Interviewer: The surface in question is a patch of loops and neighboring helix on a flavin reductase from Micromonospora, and the binder is a nanobody.

The target sequence is: MSVPHTPLRPLWLCRSCAAPWPCAPARLRLLQEYADDRVTLLVHLGGMLHDAAGELHRLHPDDGPTPTQLFTRFLGWAMRSTHPDRVPYPKI

The starting nanobody is: QLQLVESGGGLVQAGGSMRLSCAASRNSIFYEMGWHRQAPGKQRELVAKIVLDITNYADSVKGRFTISRDNTKNTVYLQMNSLKVEDTAVYYCAADTGGGYVSYWGQGTQVTVSS

Predicted starting complex, target first:
Amino acid sequence: MSVPHTPLRPLWLCRSCAAPWPCAPARLRLLQEYADDRVTLLVHLGGMLHDAAGELHRLHPDDGPTPTQLFTRFLGWAMRSTHPDRVPYPKI
Amino acid sequence: QLQLVESGGGLVQAGGSMRLSCAASRNSIFYEMGWHRQAPGKQRELVAKIVLDITNYADSVKGRFTISRDNTKNTVYLQMNSLKVEDTAVYYCAADTGGGYVSYWGQGTQVTVSS
Repeated sequence: MSVPHTPLRPLWLCRSCAAPWPCAPARLRLLQEYADDRVTLLVHLGGMLHDAAGELHRLHPDDGPTPTQLFTRFLGWAMRSTHPDRVPYPKI
Repeated sequence: QLQLVESGGGLVQAGGSMRLSCAASRNSIFYEMGWHRQAPGKQRELVAKIVLDITNYADSVKGRFTISRDNTKNTVYLQMNSLKVEDTAVYYCAADTGGGYVSYWGQGTQVTVSS
């Protein structure tokens, strides 16, 4: 059965390709869905980052992903912009 | 922390079958488990991975190799059928916590496929 590129919680791996969610197809869909509303996308991803951090910590209290790894994974790709009126975000 | 021990490697004729095992030192049910291999002079490559009931395979082994796990034994298996000389490599068990990089490696087991 083909499944969409959505997160398998609490593991936060893609249900379709098993890559860390958001996988490349999921990122593309999100950018398309929120094409005119970057702020809402960032708020949405921030909420998901919060949930993932808690859930992955509970599964892997000693060896789960670091906060920096999760920030880069959930927000870093969505914060990049070539729009002239936006300041580039710092490297992570 | 998590220790991985491979077993089951050895010498086998082309066309033959072999099963590798990877025993984890503690409960590994929520880790993404996998097998990687490294042939002489080549870079280590992913062969197969499993998390819960989701599996993925390298194109070169699809239809010939099967990854599975027995969570009651904290053990992951790689069943290798229709072996080819190009499958010759050191096979490593791997575990990660879903970050996209391997957190723990086994020591490796040699698989040699003779023509």

How should we read the comparisons?

Designer: Structures and outcomes alike are computed, with nothing measured experimentally. Each variant is compared with the template, the best design so far. Mutations are always in the nanobody, and numbering runs sequentially along each chain, not by an antibody scheme.

Interviewer: What do Glu32Val in CDR1 and Ile54Met and Asn56Gln in CDR2 do?

Designer: The starting design has no reliable placement, so its contacts are unknown. The variant ranks far better and becomes the template. Val32 rests against target Leu13, Met54 meets target Arg15 and Ala18, and Gln56 hydrogen-bonds to the backbone of target Cys17. Removing a charge beside leucine plausibly helps, though the three mutations share the credit.

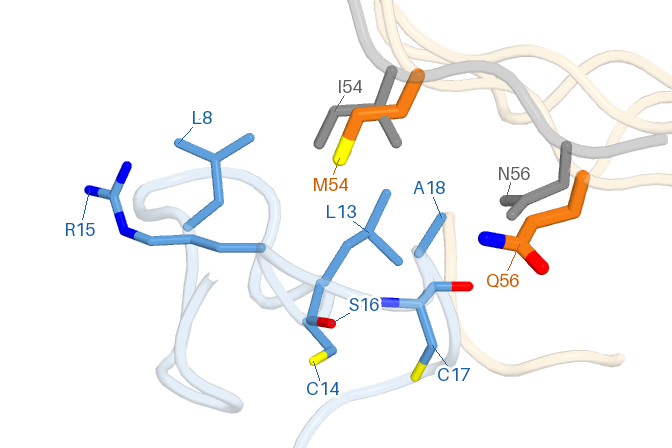
Ile54Met and Asn56Gln near target Arg15, Cys17 and Ala18, with old side chains gray, new ones orange and target residues blue. In every panel, a dashed line is a polar contact in that particular model; only those that persist from model to model count as bonds in the text.

Interviewer: And Phe30Tyr in CDR1 with Gly98Ser in CDR3?

Designer: Phe30 lies against target Leu11 and Leu59, its backbone bonded to His60, while Gly98 grazes target Leu13, Pro20 and Arg73. The pair ranks better and is carried forward. Tyr30 keeps the same contacts. Ser98 touches target Leu13, hydrogen-bonds to Leu11's backbone, and bonds to Arg73 through its own backbone. Thr97 and Tyr101 gain hydrogen bonds to target Asp63 and Gln69, respectively. Serine may steady CDR3, but its effect isn't isolated.

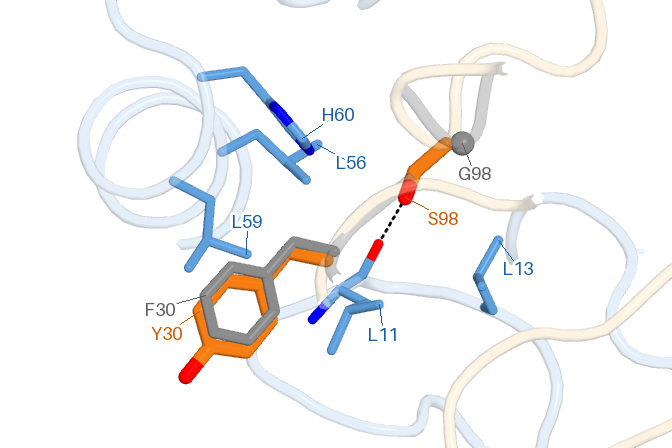
Gly98Ser and Phe30Tyr beside target Leu11, Leu13, Leu59 and His60.

Interviewer: What about Tyr30Phe, Met54Ile and Ser98Thr?

Designer: Tyr30 and Ser98 hold those contacts, and Met54 now touches target Leu8, Arg15 and Ala18. This ranks far worse, with no dependable docking. Threonine's extra methyl may crowd the site, though either reversion could contribute.

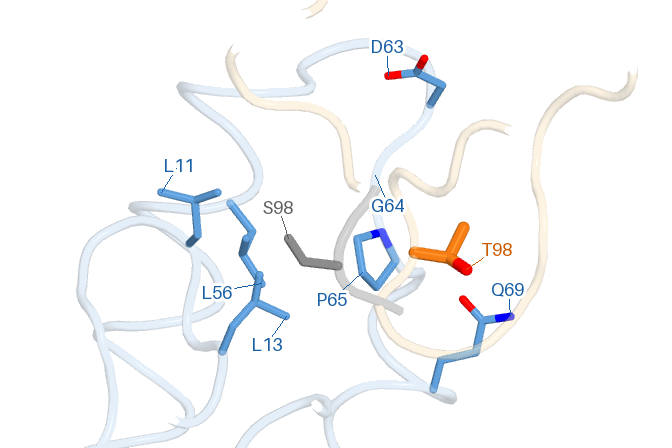
Ser98Thr, laid onto the template's pose, near target Leu11, Leu13 and Leu56.

Interviewer: How does Ser98Pro fare alone?

Designer: Ser98 links target Leu11 and Arg73, and replacing it is expected to hurt greatly. Proline contacts target Leu11, Leu13, Leu56 and His60 but makes neither hydrogen bond, and Arg26 loses its salt bridge to target Asp63. Added packing apparently cannot replace those polar links.

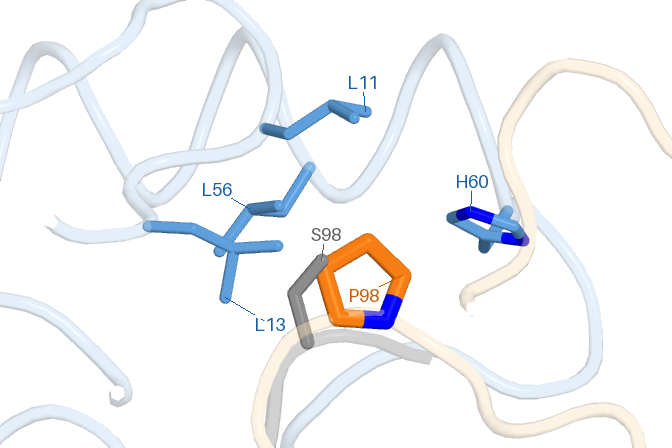
Ser98Pro among target Leu11, Leu13, Leu56 and His60.

Interviewer: Gln56Ile with Ser98Glu?

Designer: In this template Gln56 simply leans on target Cys17, while Ser98 bonds to target Leu11. The variant ranks far worse. Ile56 touches target Cys17 and Ala18, Glu98 trades the Leu11 bond for one to target His60, and Tyr101 loses its hydrogen bond. A long, charged side chain probably suits the leucines around position 98 poorly.

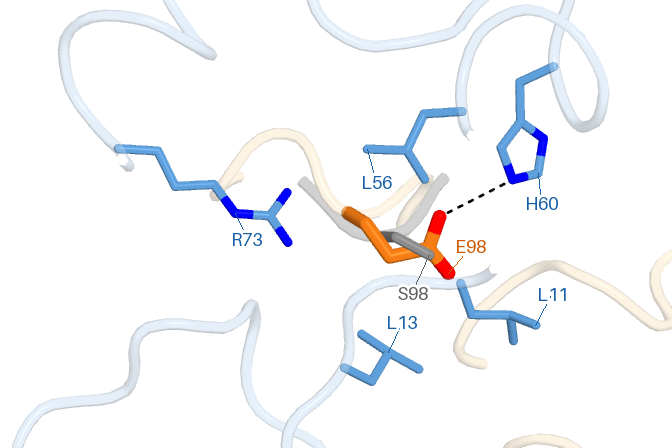
Ser98Glu with target Leu11, Leu13, His60 and Arg73.

Interviewer: What happens with Arg26Lys, Tyr31Asn and Gly99Asp?

Designer: Arg26 pairs with target Asp63, Tyr31 bonds to that aspartate and covers target His60, and Gly99 brushes target Pro20, Pro65 and Arg73. Together the mutations rank far worse. Lys26 has no lasting contact, Asn31 only skims His60, and Asp99 meets Pro65. Stripping partners from Asp63 while adding a nearby acid is a likely cause.

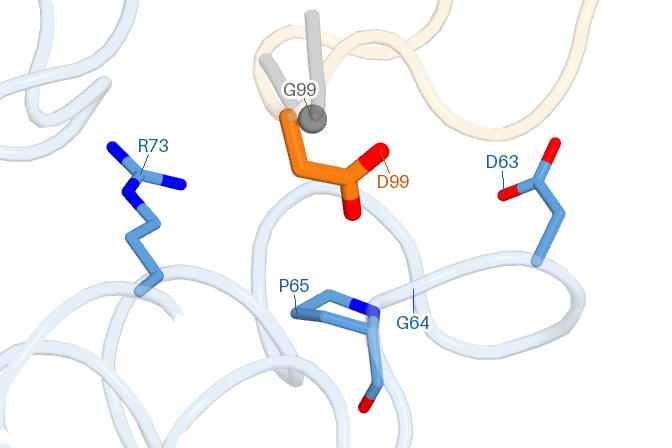
Gly99Asp near target Asp63, Pro65 and Arg73.

Interviewer: And Lys49Glu, Thr97Val and Ser98Ile?

Designer: Lys49 touches target Ala18, while Thr97 and Ser98 bond to the target backbone at Asp63 and Leu11. These changes are expected to hurt badly. Glu49 disengages, and although Val97 and Ile98 still pack, their hydrogen bonds vanish. Losing both hydroxyls may matter, as may the charge reversal.

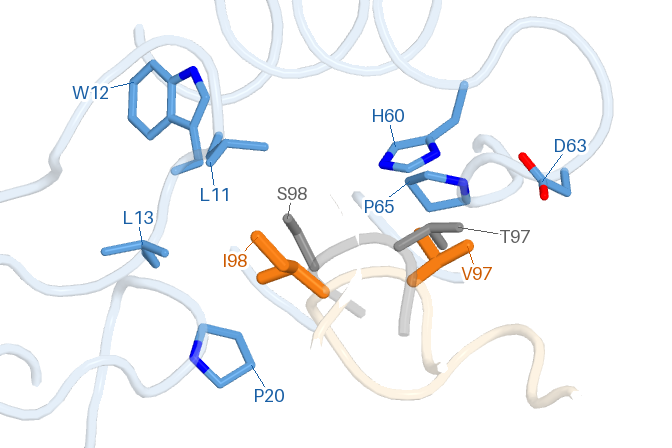
Ser98Ile and Thr97Val beside target Leu11, Leu13, His60 and Asp63.

Interviewer: What of Tyr30Val, Thr97Asn and Tyr104His?

Designer: Tyr30 covers target Leu11 and Leu59, while Thr97 and Tyr104, both in CDR3, hydrogen-bond to target Asp63. The variant ranks far worse and cannot be placed reliably. It may weaken both areas at once.

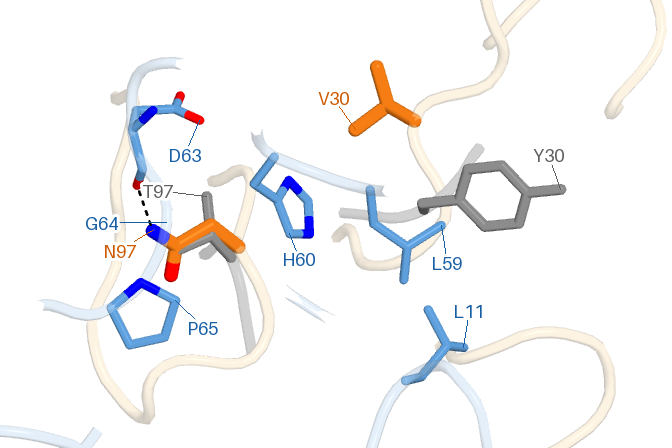
Thr97Asn and Tyr30Val with target Leu11, Leu59, His60 and Asp63.

Interviewer: Tyr30Ile by itself?

Designer: The tyrosine spans those two target leucines. Isoleucine ranks far worse, leaving no trustworthy complex. Hydrophobicity alone seems insufficient here, perhaps because the site needs a ring's reach and flat face.

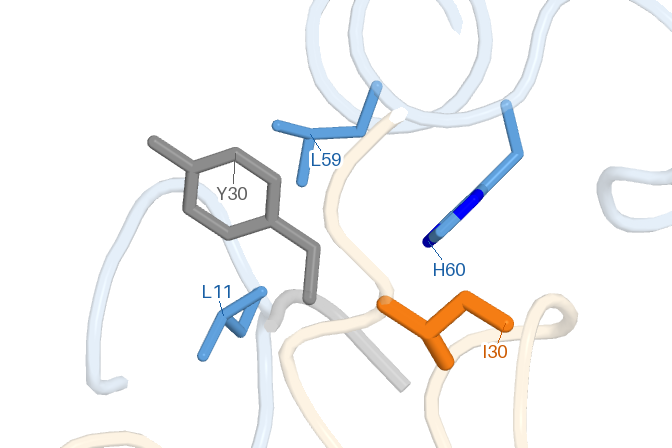
Tyr30Ile near target Leu11, Leu59 and His60.

Interviewer: How about Tyr30Glu with Tyr104Arg?

Designer: Tyr30 sits on the leucine pair and Tyr104 bonds to target Asp63. Changing both is expected to hurt considerably. Glu30 keeps target Leu59 and His60 but loses Leu11, Arg104 hardly reaches Asp63, and Arg26's salt bridge disappears. Glutamate probably covers leucines poorly, and a nearby opposite charge doesn't guarantee pairing.

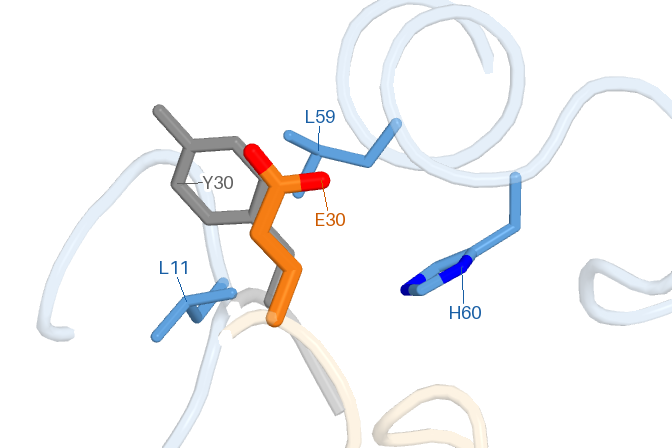
Tyr30Glu beside target Leu11, Leu59 and His60.

Interviewer: Met54Gly and Ser98Met?

Designer: Met54 contacts target Leu8, Arg15 and Ala18, and Ser98 contacts target Leu11, Leu13 and Arg73. The result ranks far worse, without a convincing binding arrangement. It plausibly removes packing at one site and overfills the other.

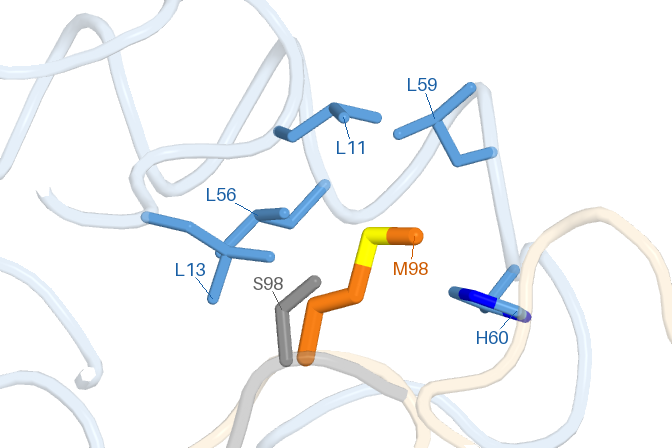
Ser98Met among target Leu11, Leu13, Leu56 and His60.

Interviewer: What does Val32Ile do?

Designer: Val32 rests on target Leu13. Adding one carbon is expected to hurt a great deal. Ile32 still touches that leucine and Met54 joins it, but Ser98 loses contact with it. That suggests a tight fit, though the contacts hardly explain so large a drop.

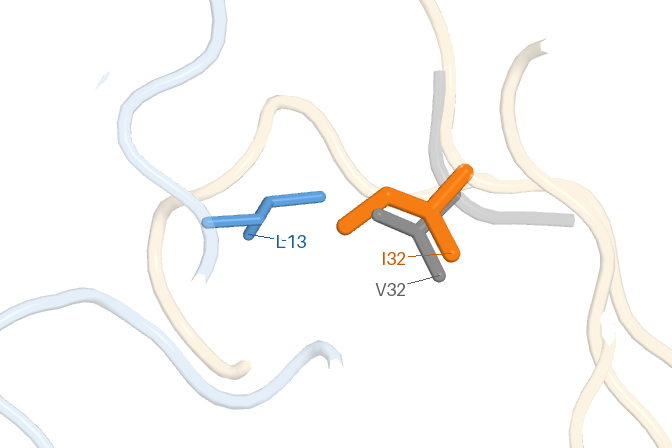
Val32Ile next to target Leu13.

Interviewer: And Tyr101Ser?

Designer: Tyr101 packs against and hydrogen-bonds to Gln69, on a target helix. Serine ranks worse. It makes no persistent contact, presumably because its hydroxyl cannot reach as far.

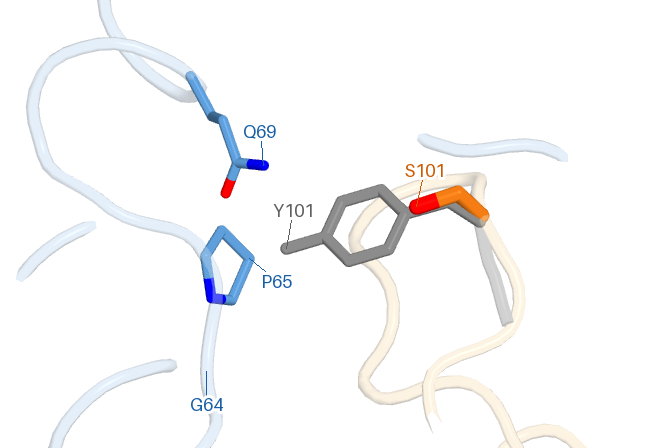
Tyr101Ser near target Gly64, Pro65 and Gln69.

Interviewer: How does Thr97Gln compare?

Designer: Thr97 touches target His60 and Asp63, bonding to the latter's backbone. Glutamine ranks far worse. It keeps the packing but loses that bond, and Tyr101's bond to target Gln69 goes too. A longer polar side chain apparently cannot reproduce threonine's geometry.

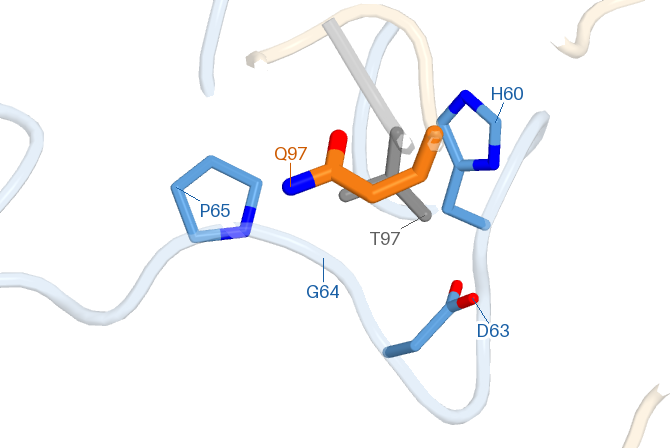
Thr97Gln beside target His60, Asp63 and Pro65.

Interviewer: What about Tyr30Phe, Val32Leu and Met54Ile?

Designer: Tyr30 meets target Leu11 and Leu59, Val32 meets target Leu13, and Met54 meets target Leu8, Arg15 and Ala18. The combination ranks far worse and has no settled placement. These swaps are chemically conservative, so shape may matter, but none can be singled out.

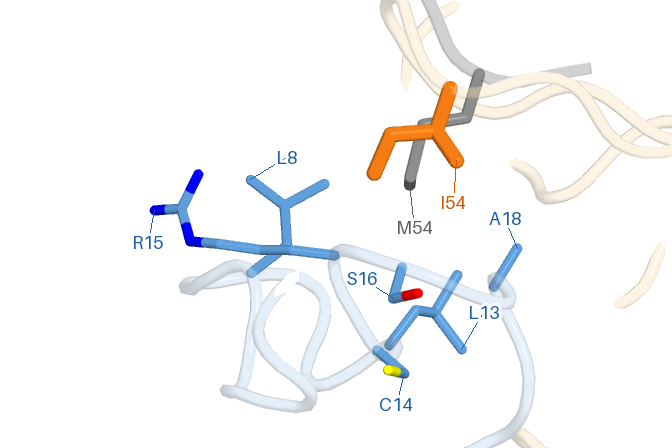
Met54Ile with target Leu8, Arg15 and Ala18.

Interviewer: Arg26Asn, Ser98Arg and Gly99Asn?

Designer: Arg26 pairs with target Asp63, Ser98 bonds to target Leu11 and Arg73, and Gly99 makes only glancing contacts. This set is expected to hurt severely. No credible complex emerges, so a lost charge pair and crowding in CDR3 remain guesses.

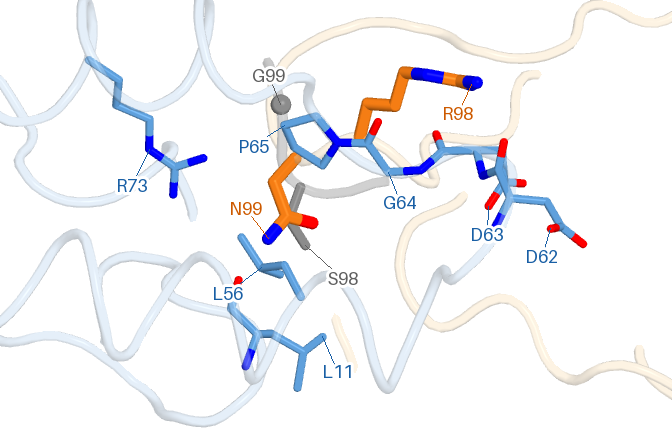
Ser98Arg and Gly99Asn, laid onto the template's pose, near target Leu11, Asp63 and Arg73.

Interviewer: And Ser28Ile?

Designer: Ser28, in CDR1, has no stable contact with the target. The variant ranks better and becomes the template. Ile28 has none either, although Gln56 regains its hydrogen bond to the backbone of target Cys17. The effect may be indirect, since local contacts don't explain it.

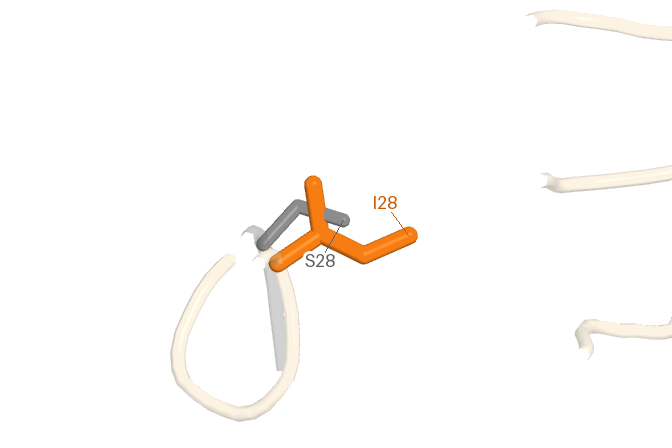
Ser28Ile, with no target residue close enough to draw.

Interviewer: What happens with Met54Glu and Gly100Tyr?

Designer: Here Met54 lies against target Arg15 and Ala18, and Gly100 grazes target Pro20. The pair ranks far worse, and its docking is uncertain. Glutamate may sacrifice nonpolar packing despite the nearby arginine, or tyrosine may crowd CDR3.

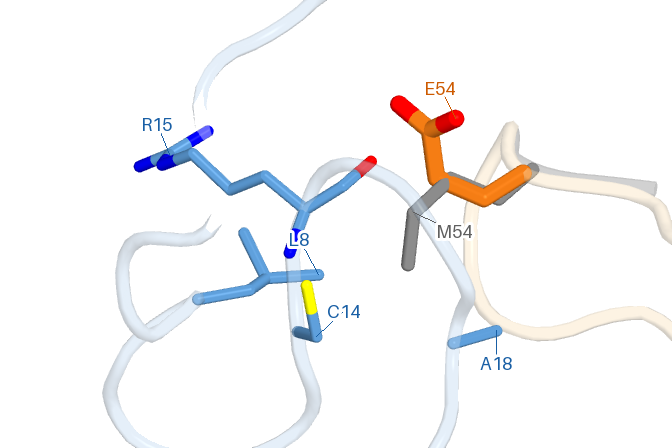
Met54Glu near target Leu8, Arg15 and Ala18.

Interviewer: Which design is best overall?

Designer: The one carrying Ser28Ile, Phe30Tyr, Glu32Val, Ile54Met, Asn56Gln and Gly98Ser. It ranks far better than the start, with a confidently predicted interface.

Its sequence is: QLQLVESGGGLVQAGGSMRLSCAASRNIIYYVMGWHRQAPGKQRELVAKIVLDMTQYADSVKGRFTISRDNTKNTVYLQMNSLKVEDTAVYYCAADTSGGYVSYWGQGTQVTVSS

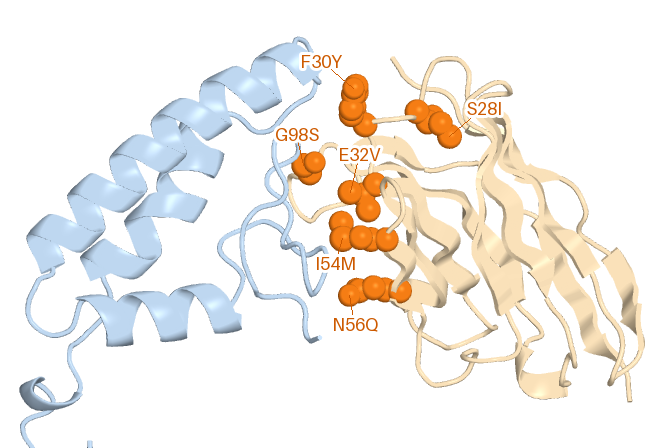
The whole final complex, with the target pale blue, the binder pale orange and side chains that differ from the start as orange spheres.

Interviewer: So what does this target want from a binder?

Designer: The predictions favor closely fitted nonpolar packing alongside precise hydrogen bonds. For packing, they favor an aromatic Tyr30 over target Leu11 and Leu59, with the binder's Leu52 also on Leu11. Compact Val32 and Val51 cover target Leu13, and flexible Met54 lies along target Arg15 and Ala18.

On the polar side, they favor small hydroxyl residues at 97 and 98 and glutamine at 56, all bonding to the target backbone. Target Asp63 takes a salt bridge from Arg26 and hydrogen bonds from Tyr31 and Tyr104, while Tyr101 reaches target Gln69. Isoleucine at 28 is favored for unclear reasons.

Single mutations argue against isoleucine at 30 or 32, glutamine at 97, proline at 98 and serine at 101. Combined mutations suggest, less directly, avoiding bulk or charge at 98, the loss of Met54, and the removal of partners from target Asp63.